Q: The target is a SiaC family regulatory phosphoprotein domain-containing protein from Flavobacteriales.

Target sequence: MKFHNLCIGTNGSFEVYQKITNLLGVNPNEEEGFEIWTYQVVTYEEDEYFDYINAFLNLLEPNFEKLKDLNIYQEDVTIWLFYEYEKQCSMSFNPQETKRLGESGVSLNIDCIKKEIYK

Starting minibinder: SSTRQTLSRQVGLLLVKANKFIEIGNTPSAEQTVKEMVELSRELFERNPEAAKRSAKNVAKFFKKKGEEEFAEIFKKLAEEFEELIN

In silico complex, binder last:
């Protein structure tokens, strides 16, 4: 199971939280504002690859200036893959998306957690 | 400042992580992540007491809505401690 997250710091303002939702046009995981506005896309092992880096950058790039008007800078934005894997944590990054990500100034976080017998 | 924003962002990212561990039933990792959140919240308080108080209140609300009463109580008490220290 892969949790693909777009995380945006809000400084705890619910007003800012609502403005991010309206600006990006996607619904966050939680209805109410917290320190982090999070939009999540979940895929399973049998699902087609989700191109989360490009999808999230498509949401962000037209809106960086408006985000700055809300005191949200690229350093407040994190693209986060939480990857619960069964056998192997395998991923690849092509040169175009790594260049785009580097130029965007946003962070990429990756957590790979092996699915264990802890339930 | 960017330092204050960075620490507040890090607490928020730890909350997202703790919630993922809760959702998948990894209680030990959720508890460890919450301990890290407390430590980082105290560091945030040294730099921006009002931001630390606000963050702790928001985290407490989040956990209360999730039904995580013990985690919610931790951050409620932390927010009360920070408010006392500010006053």

A: All structures and changes in binding described here are computed, and none has been confirmed by measurement.

Q: What happens when the binder's glutamate 23 goes to asparagine and alanine 51 to glutamine?

A: Predicted affinity is about the same, so the starting design remains the reference. Neither original residue has a steady target contact. Gln51, in the third helix, hydrogen-bonds to the target's Asn11, while Asn23, in the first, only grazes its Glu31. The binder's Asn19 also gains hydrogen bonds, but these additions bring no net benefit.

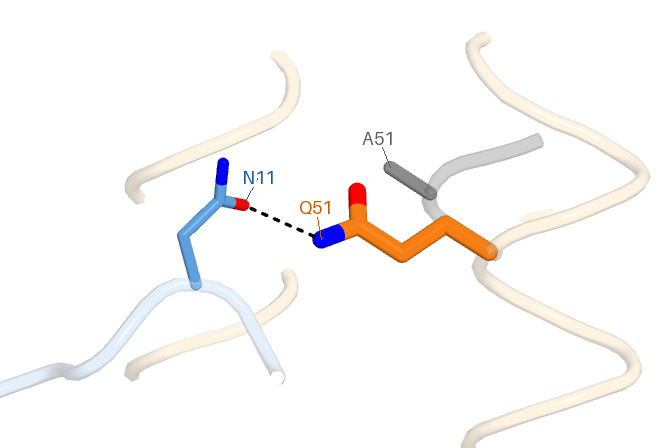
Alanine 51 to glutamine beside the target's Asn11, with the old side chain gray, the new one orange and target residues blue. Dashes in these pictures mark polar contacts in a single prediction; the text follows the consensus of the predictions, so the two can differ.

Q: What about isoleucine 24 to glycine?

A: This is expected to reduce affinity. Ile24, late in the first helix, rests against the target's Phe3. Glycine removes that hydrophobic side chain and may loosen the helix, although the variant's placement is too uncertain to read contacts from.

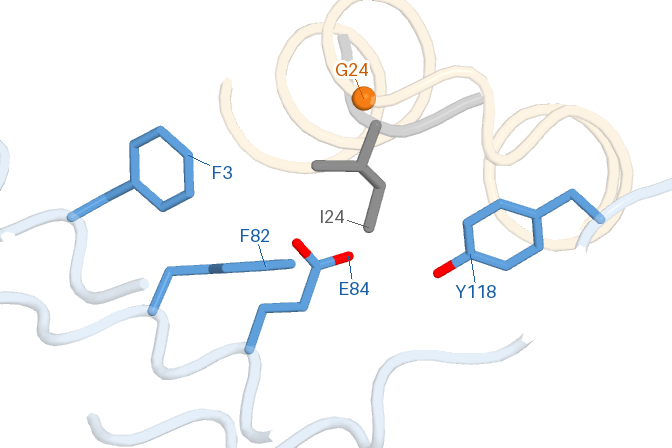
Isoleucine 24 to glycine, with the target's Phe3, Phe82, Glu84 and Tyr118.

Q: And serine 8 to arginine, early in the first helix?

A: Predicted affinity is higher, and this variant becomes the reference. Serine hydrogen-bonds to the target's Glu35. Arginine forms a salt bridge with it and also reaches the target's Asn11, lying against that residue and hydrogen-bonding to its backbone. A long, positive side chain seems suited to joining these two loops. The binder's Asn58 also gains a hydrogen bond to Glu35.

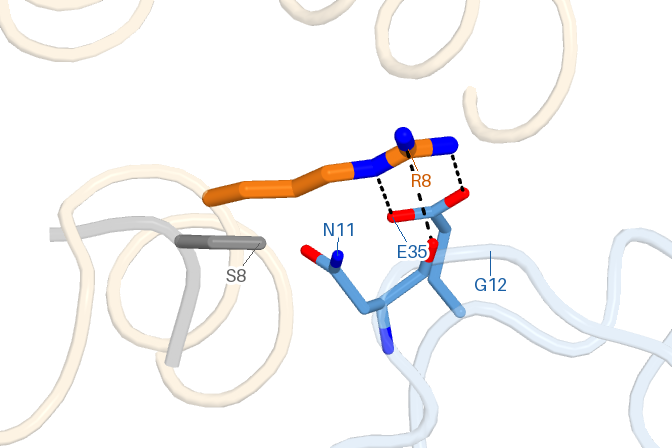
Serine 8 to arginine, with the target's Asn11, Gly12 and Glu35.

Q: With Arg8 in place, what does lysine 20 to isoleucine do?

A: It is predicted to strengthen binding, so Ile20 joins the reference. The lysine, in the first helix, lies against the target's Phe3 and Phe82 and hydrogen-bonds to its Gln40. Isoleucine gives up that bond, keeps both rings and adds the target's Trp80. This aromatic surface probably accommodates a hydrocarbon better than a charge that must shed water.

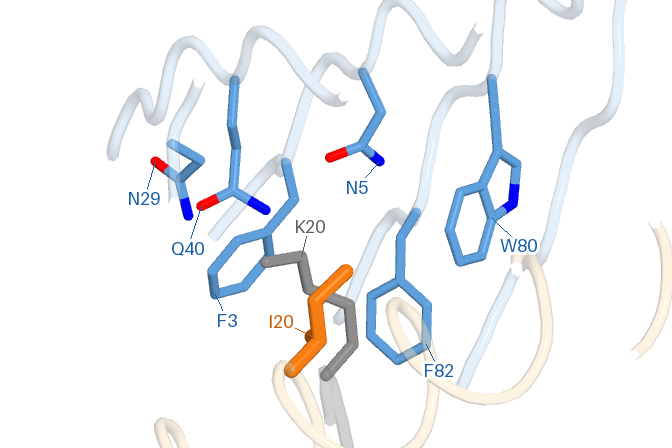
Lysine 20 to isoleucine, with target residues including Phe3, Gln40, Trp80 and Phe82.

Q: How does lysine 17 to alanine, one turn earlier, compare?

A: The predicted effect is neutral, and the reference keeps lysine. Lys17 touches the target's Trp80 and Phe82 and forms a salt bridge with its Asp111. Alanine retains only Trp80, which the binder's Leu13 now contacts too. The salt bridge appears dispensable, perhaps because water competes for both charges.

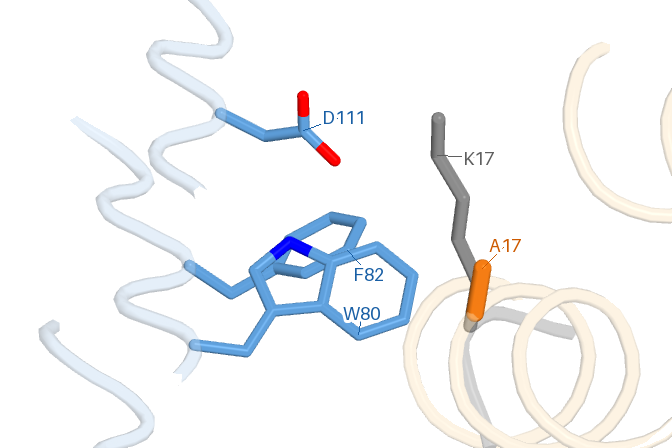
Lysine 17 to alanine, with the target's Trp80, Phe82 and Asp111.

Q: Suppose arginine 8 goes to lysine and lysine 17 to histidine.

A: Predicted affinity is much lower. Lys8 keeps the salt bridge to the target's Glu35 but loses Asn11. His17 touches only the target's Trp80, from which the binder's Val16 and Ile20 disengage. Alanine loses the same position 17 contacts harmlessly, so those losses alone are an unlikely explanation. The two substitutions cannot be separated here.

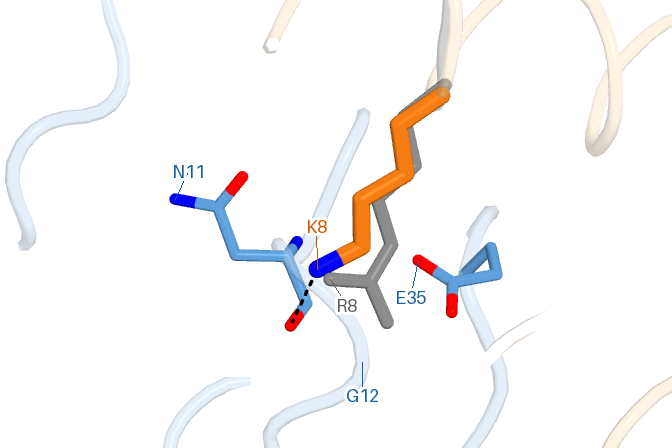
Arginine 8 to lysine, with the target's Asn11, Gly12 and Glu35.

Q: What comes of arginine 9 to serine?

A: Little change in affinity is expected, and Arg9 stays. From the first helix, it forms a salt bridge with the target's Asp76 and a hydrogen bond to the backbone of Glu75. Serine merely brushes the target's Gly9, Ile36 and Asp76. The contacts do not explain why this loss is tolerated.

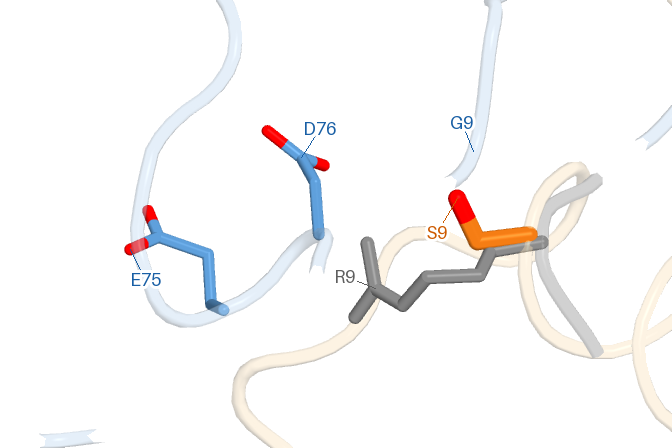
Arginine 9 to serine, with the target's Gly9, Glu75 and Asp76.

Q: And lysine 61 to arginine, in the third helix?

A: Predicted binding is essentially unchanged, as is the reference. Lysine has no lasting target contact, and arginine only skims the target's Glu32, Gly33 and Phe34. The charge is preserved without gaining a firm partner, while the binder's Lys66 loses its salt bridge to the target's Glu30.

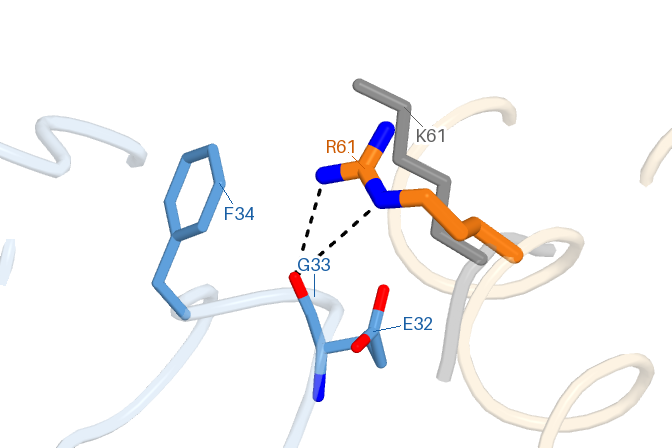
Lysine 61 to arginine, with the target's Glu32, Gly33 and Phe34.

Q: What about valine 59 to isoleucine, in the same helix?

A: The predicted effect is negligible, so valine remains. Neither side chain steadily touches the target, which probably leaves the extra carbon nothing to contribute at the interface.

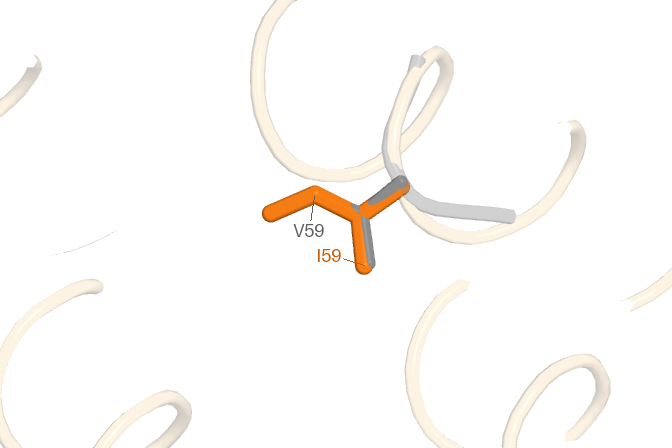
Valine 59 to isoleucine, with no target residue near enough to show.

Q: How does glycine 25 to methionine fare?

A: It is expected to reduce affinity sharply. Gly25 sits in the loop after the first helix, just within reach of the target's Tyr118. Glycine allows backbone angles that other residues resist, so methionine may distort this turn. That remains conjecture, since the variant has no reliably modelled position on the target.

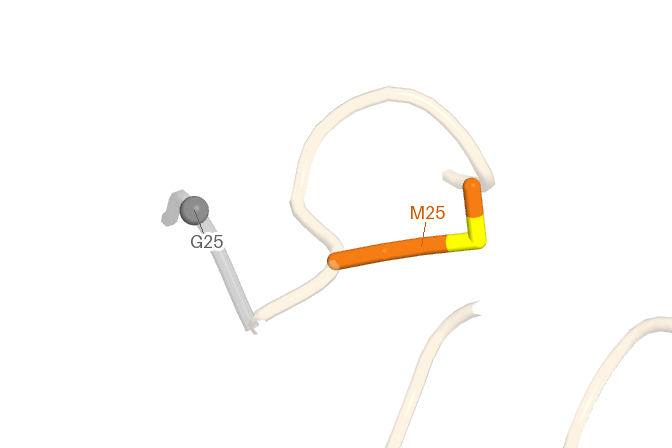
Glycine 25 to methionine, overlaid on the earlier design's pose, with no target residue near enough to show.

Q: What if arginine 8 goes to isoleucine and phenylalanine 62 to tyrosine?

A: The pair is predicted to weaken binding. Ile8 still touches the target's Asn11 and Glu35 but can form neither the hydrogen bond nor the salt bridge. In the third helix, Phe62 rests on the target's Glu30 and Gly33, whereas tyrosine rests on Glu30 and Glu32. The lost polar bonds are a plausible cause, though tyrosine may contribute.

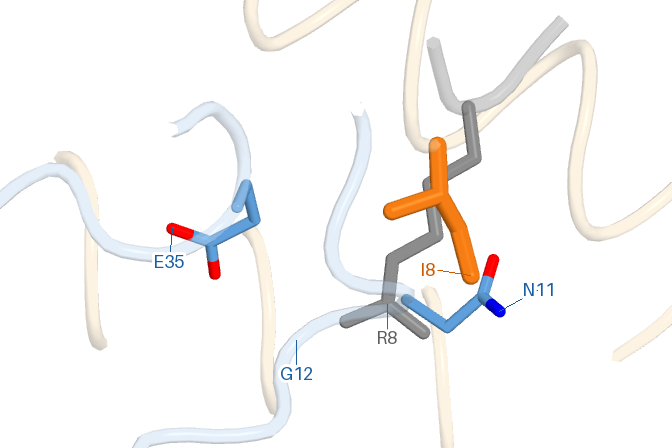
Arginine 8 to isoleucine, with the target's Asn11, Gly12 and Glu35.

Q: And lysine 17 to tryptophan with asparagine 26 to glutamate?

A: The predicted effect is strongly negative. Trp17 spreads over the target's Phe3, Phe82, Tyr83, Glu84 and Ile113 and hydrogen-bonds to Asp111. However, the binder shifts, Arg8 loses the target's Asn11, and Glu26, in the loop, lacks asparagine's hydrogen bond and packing with the target's Tyr118. The bulky ring may gain its contacts at the expense of the overall fit, but either substitution could be responsible.

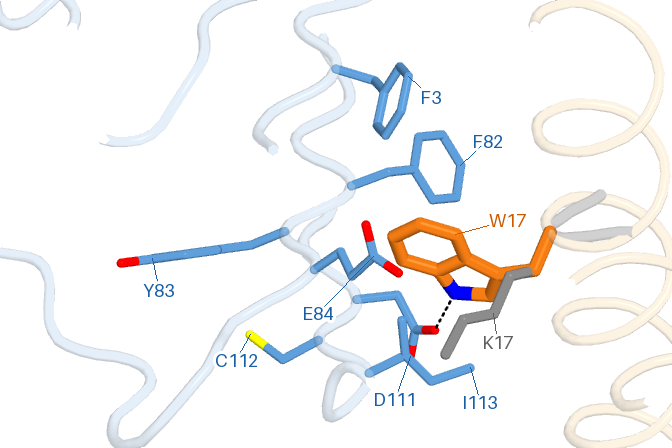
Lysine 17 to tryptophan, with the old binder overlaid on the new pose and target residues including Phe3, Phe82, Asp111 and Ile113.

Q: What follows from glutamine 5 to lysine and phenylalanine 62 to valine?

A: Together they are expected to enhance affinity, and both enter the reference. Gln5, near the start of the first helix, has no steady partner. Lysine forms a salt bridge with the target's Asp76 and a hydrogen bond to the backbone of Asn71. The smaller Val62 trades the target's Glu30 and Gly33 for Glu32. The binder's Asn19 and Lys66 gain bonds to the target's Glu32 and Glu31, respectively, while Arg8 loses its backbone hydrogen bond. Charge pairing and a better fit against this acidic stretch could both help, so neither substitution gets sole credit.

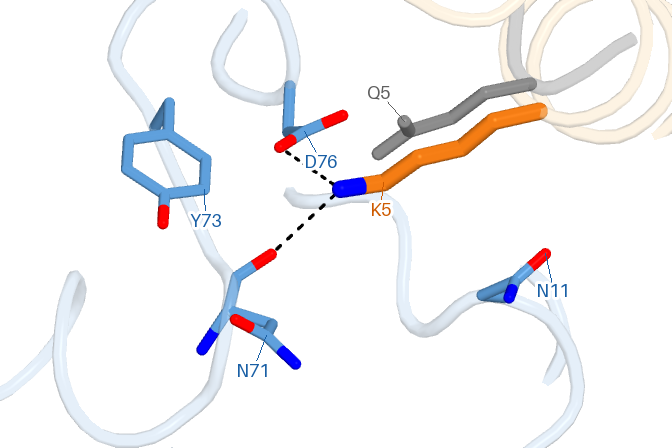
Glutamine 5 to lysine, with the target's Asn11, Asn71, Tyr73 and Asp76.

Q: Does serine 1 to alanine matter?

A: Predicted affinity holds roughly steady, and serine is retained. At the binder's tip it makes only glancing contact with the target's Glu75, and alanine has no stable contact, so there seems little to lose.

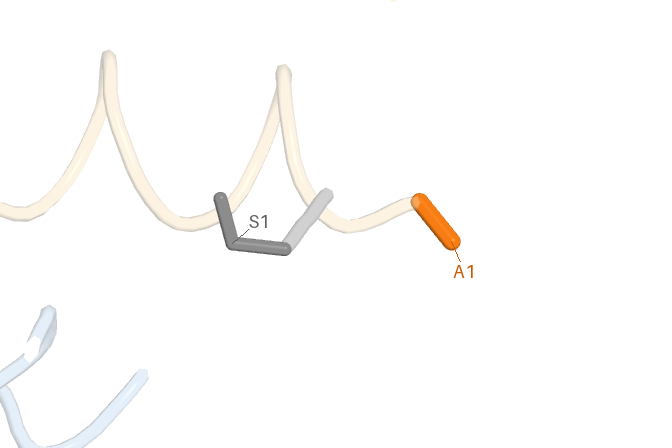
Serine 1 to alanine, with the old binder overlaid on the new pose and no target residue near enough to show.

Q: What about arginine 8 to lysine with glutamate 23 to phenylalanine?

A: Predicted affinity is lower. Lys8 hydrogen-bonds to the target's Asn11 but gives up the salt bridge to Glu35. Phe23 keeps glutamate's contact with the target's Phe3 and adds Met1. Both variants containing Lys8 lose predicted affinity, suggesting that charge alone cannot replace arginine, but each carries a second substitution.

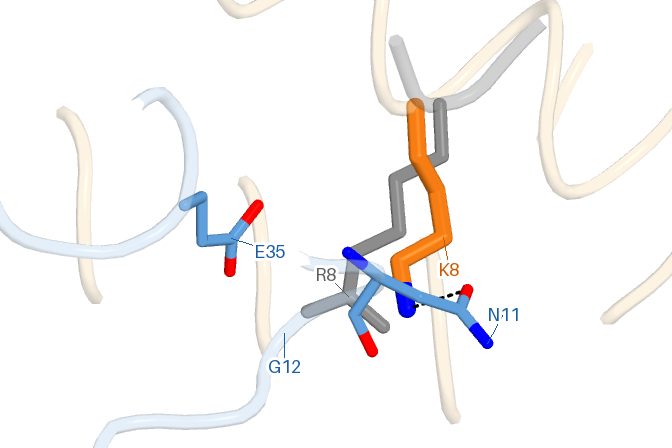
Arginine 8 to lysine, with the target's Asn11, Gly12 and Glu35.

Q: And arginine 8 to isoleucine by itself?

A: This is predicted to weaken binding. Isoleucine maintains contact with the target's Asn11 but loses the salt bridge to Glu35. With nothing else substituted, this is direct evidence that the modelled site prefers arginine's reach and charge to a short hydrophobic group.

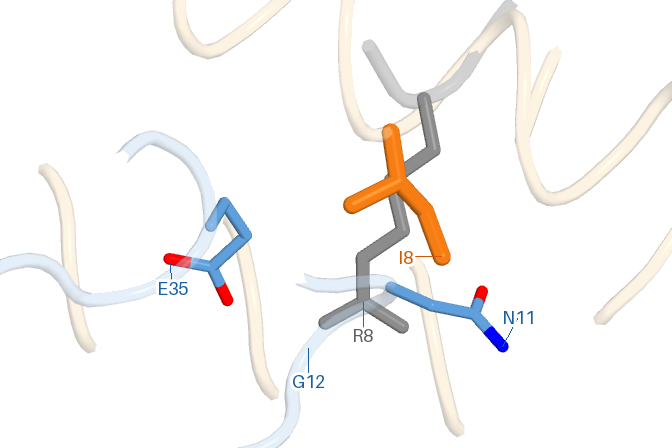
Arginine 8 to isoleucine, with the target's Asn11, Gly12 and Glu35.

Q: What does lysine 5 to arginine do?

A: No appreciable change in affinity is predicted, so Lys5 stays. Arginine makes the same bonds to the target's Asp76 and Asn71 backbone, so either positive side chain appears to serve.

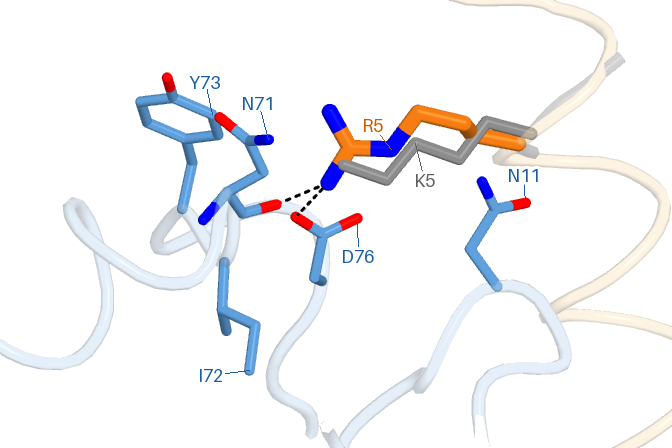
Lysine 5 to arginine, with target residues including Asn71, Tyr73 and Asp76.

Q: Which design is best overall?

A: It combines glutamine 5 to lysine, serine 8 to arginine, lysine 20 to isoleucine and phenylalanine 62 to valine. Its predicted affinity is much higher than the starting design's, and its interface is modelled with confidence.

Final sequence: SSTRKTLRRQVGLLLVKANIFIEIGNTPSAEQTVKEMVELSRELFERNPEAAKRSAKNVAKVFKKKGEEEFAEIFKKLAEEFEELIN

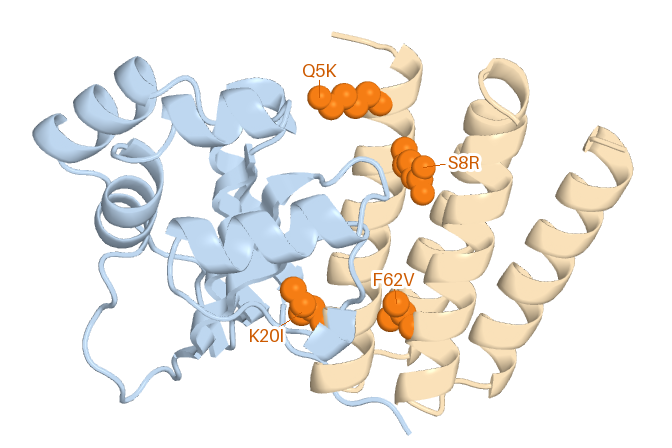
The whole final complex, with the target pale blue, the binder pale orange and side chains that differ from the start as orange spheres.

Q: What does this target want from a binder?

A: The predictions favor a first helix that brings positive charges to acidic residues at one end and hydrophobic side chains to aromatic residues at the other. The best-supported choices are Arg8 beside the target's Glu35 and Asn11, and Ile20 and Ile24 against its Phe3 and Phe82. Lysine or arginine at binder position 5 pairs with the target's Asp76, though the predicted gain appears only together with Val62. The binder's Leu13, Val16 and Phe21 extend the hydrophobic face, but their importance is untested. Its salt bridges from positions 9 and 17 are individually dispensable.

The predictions argue against isoleucine at binder position 8, glycine at 24 and methionine in place of Gly25. Lys8, His17, Trp17, Phe23, Glu26 and Tyr62 warrant caution, although each appears only in an unfavorable pair. Extra contacts are not enough on their own, and seem most useful when their chemistry matches the target and the existing fit is preserved.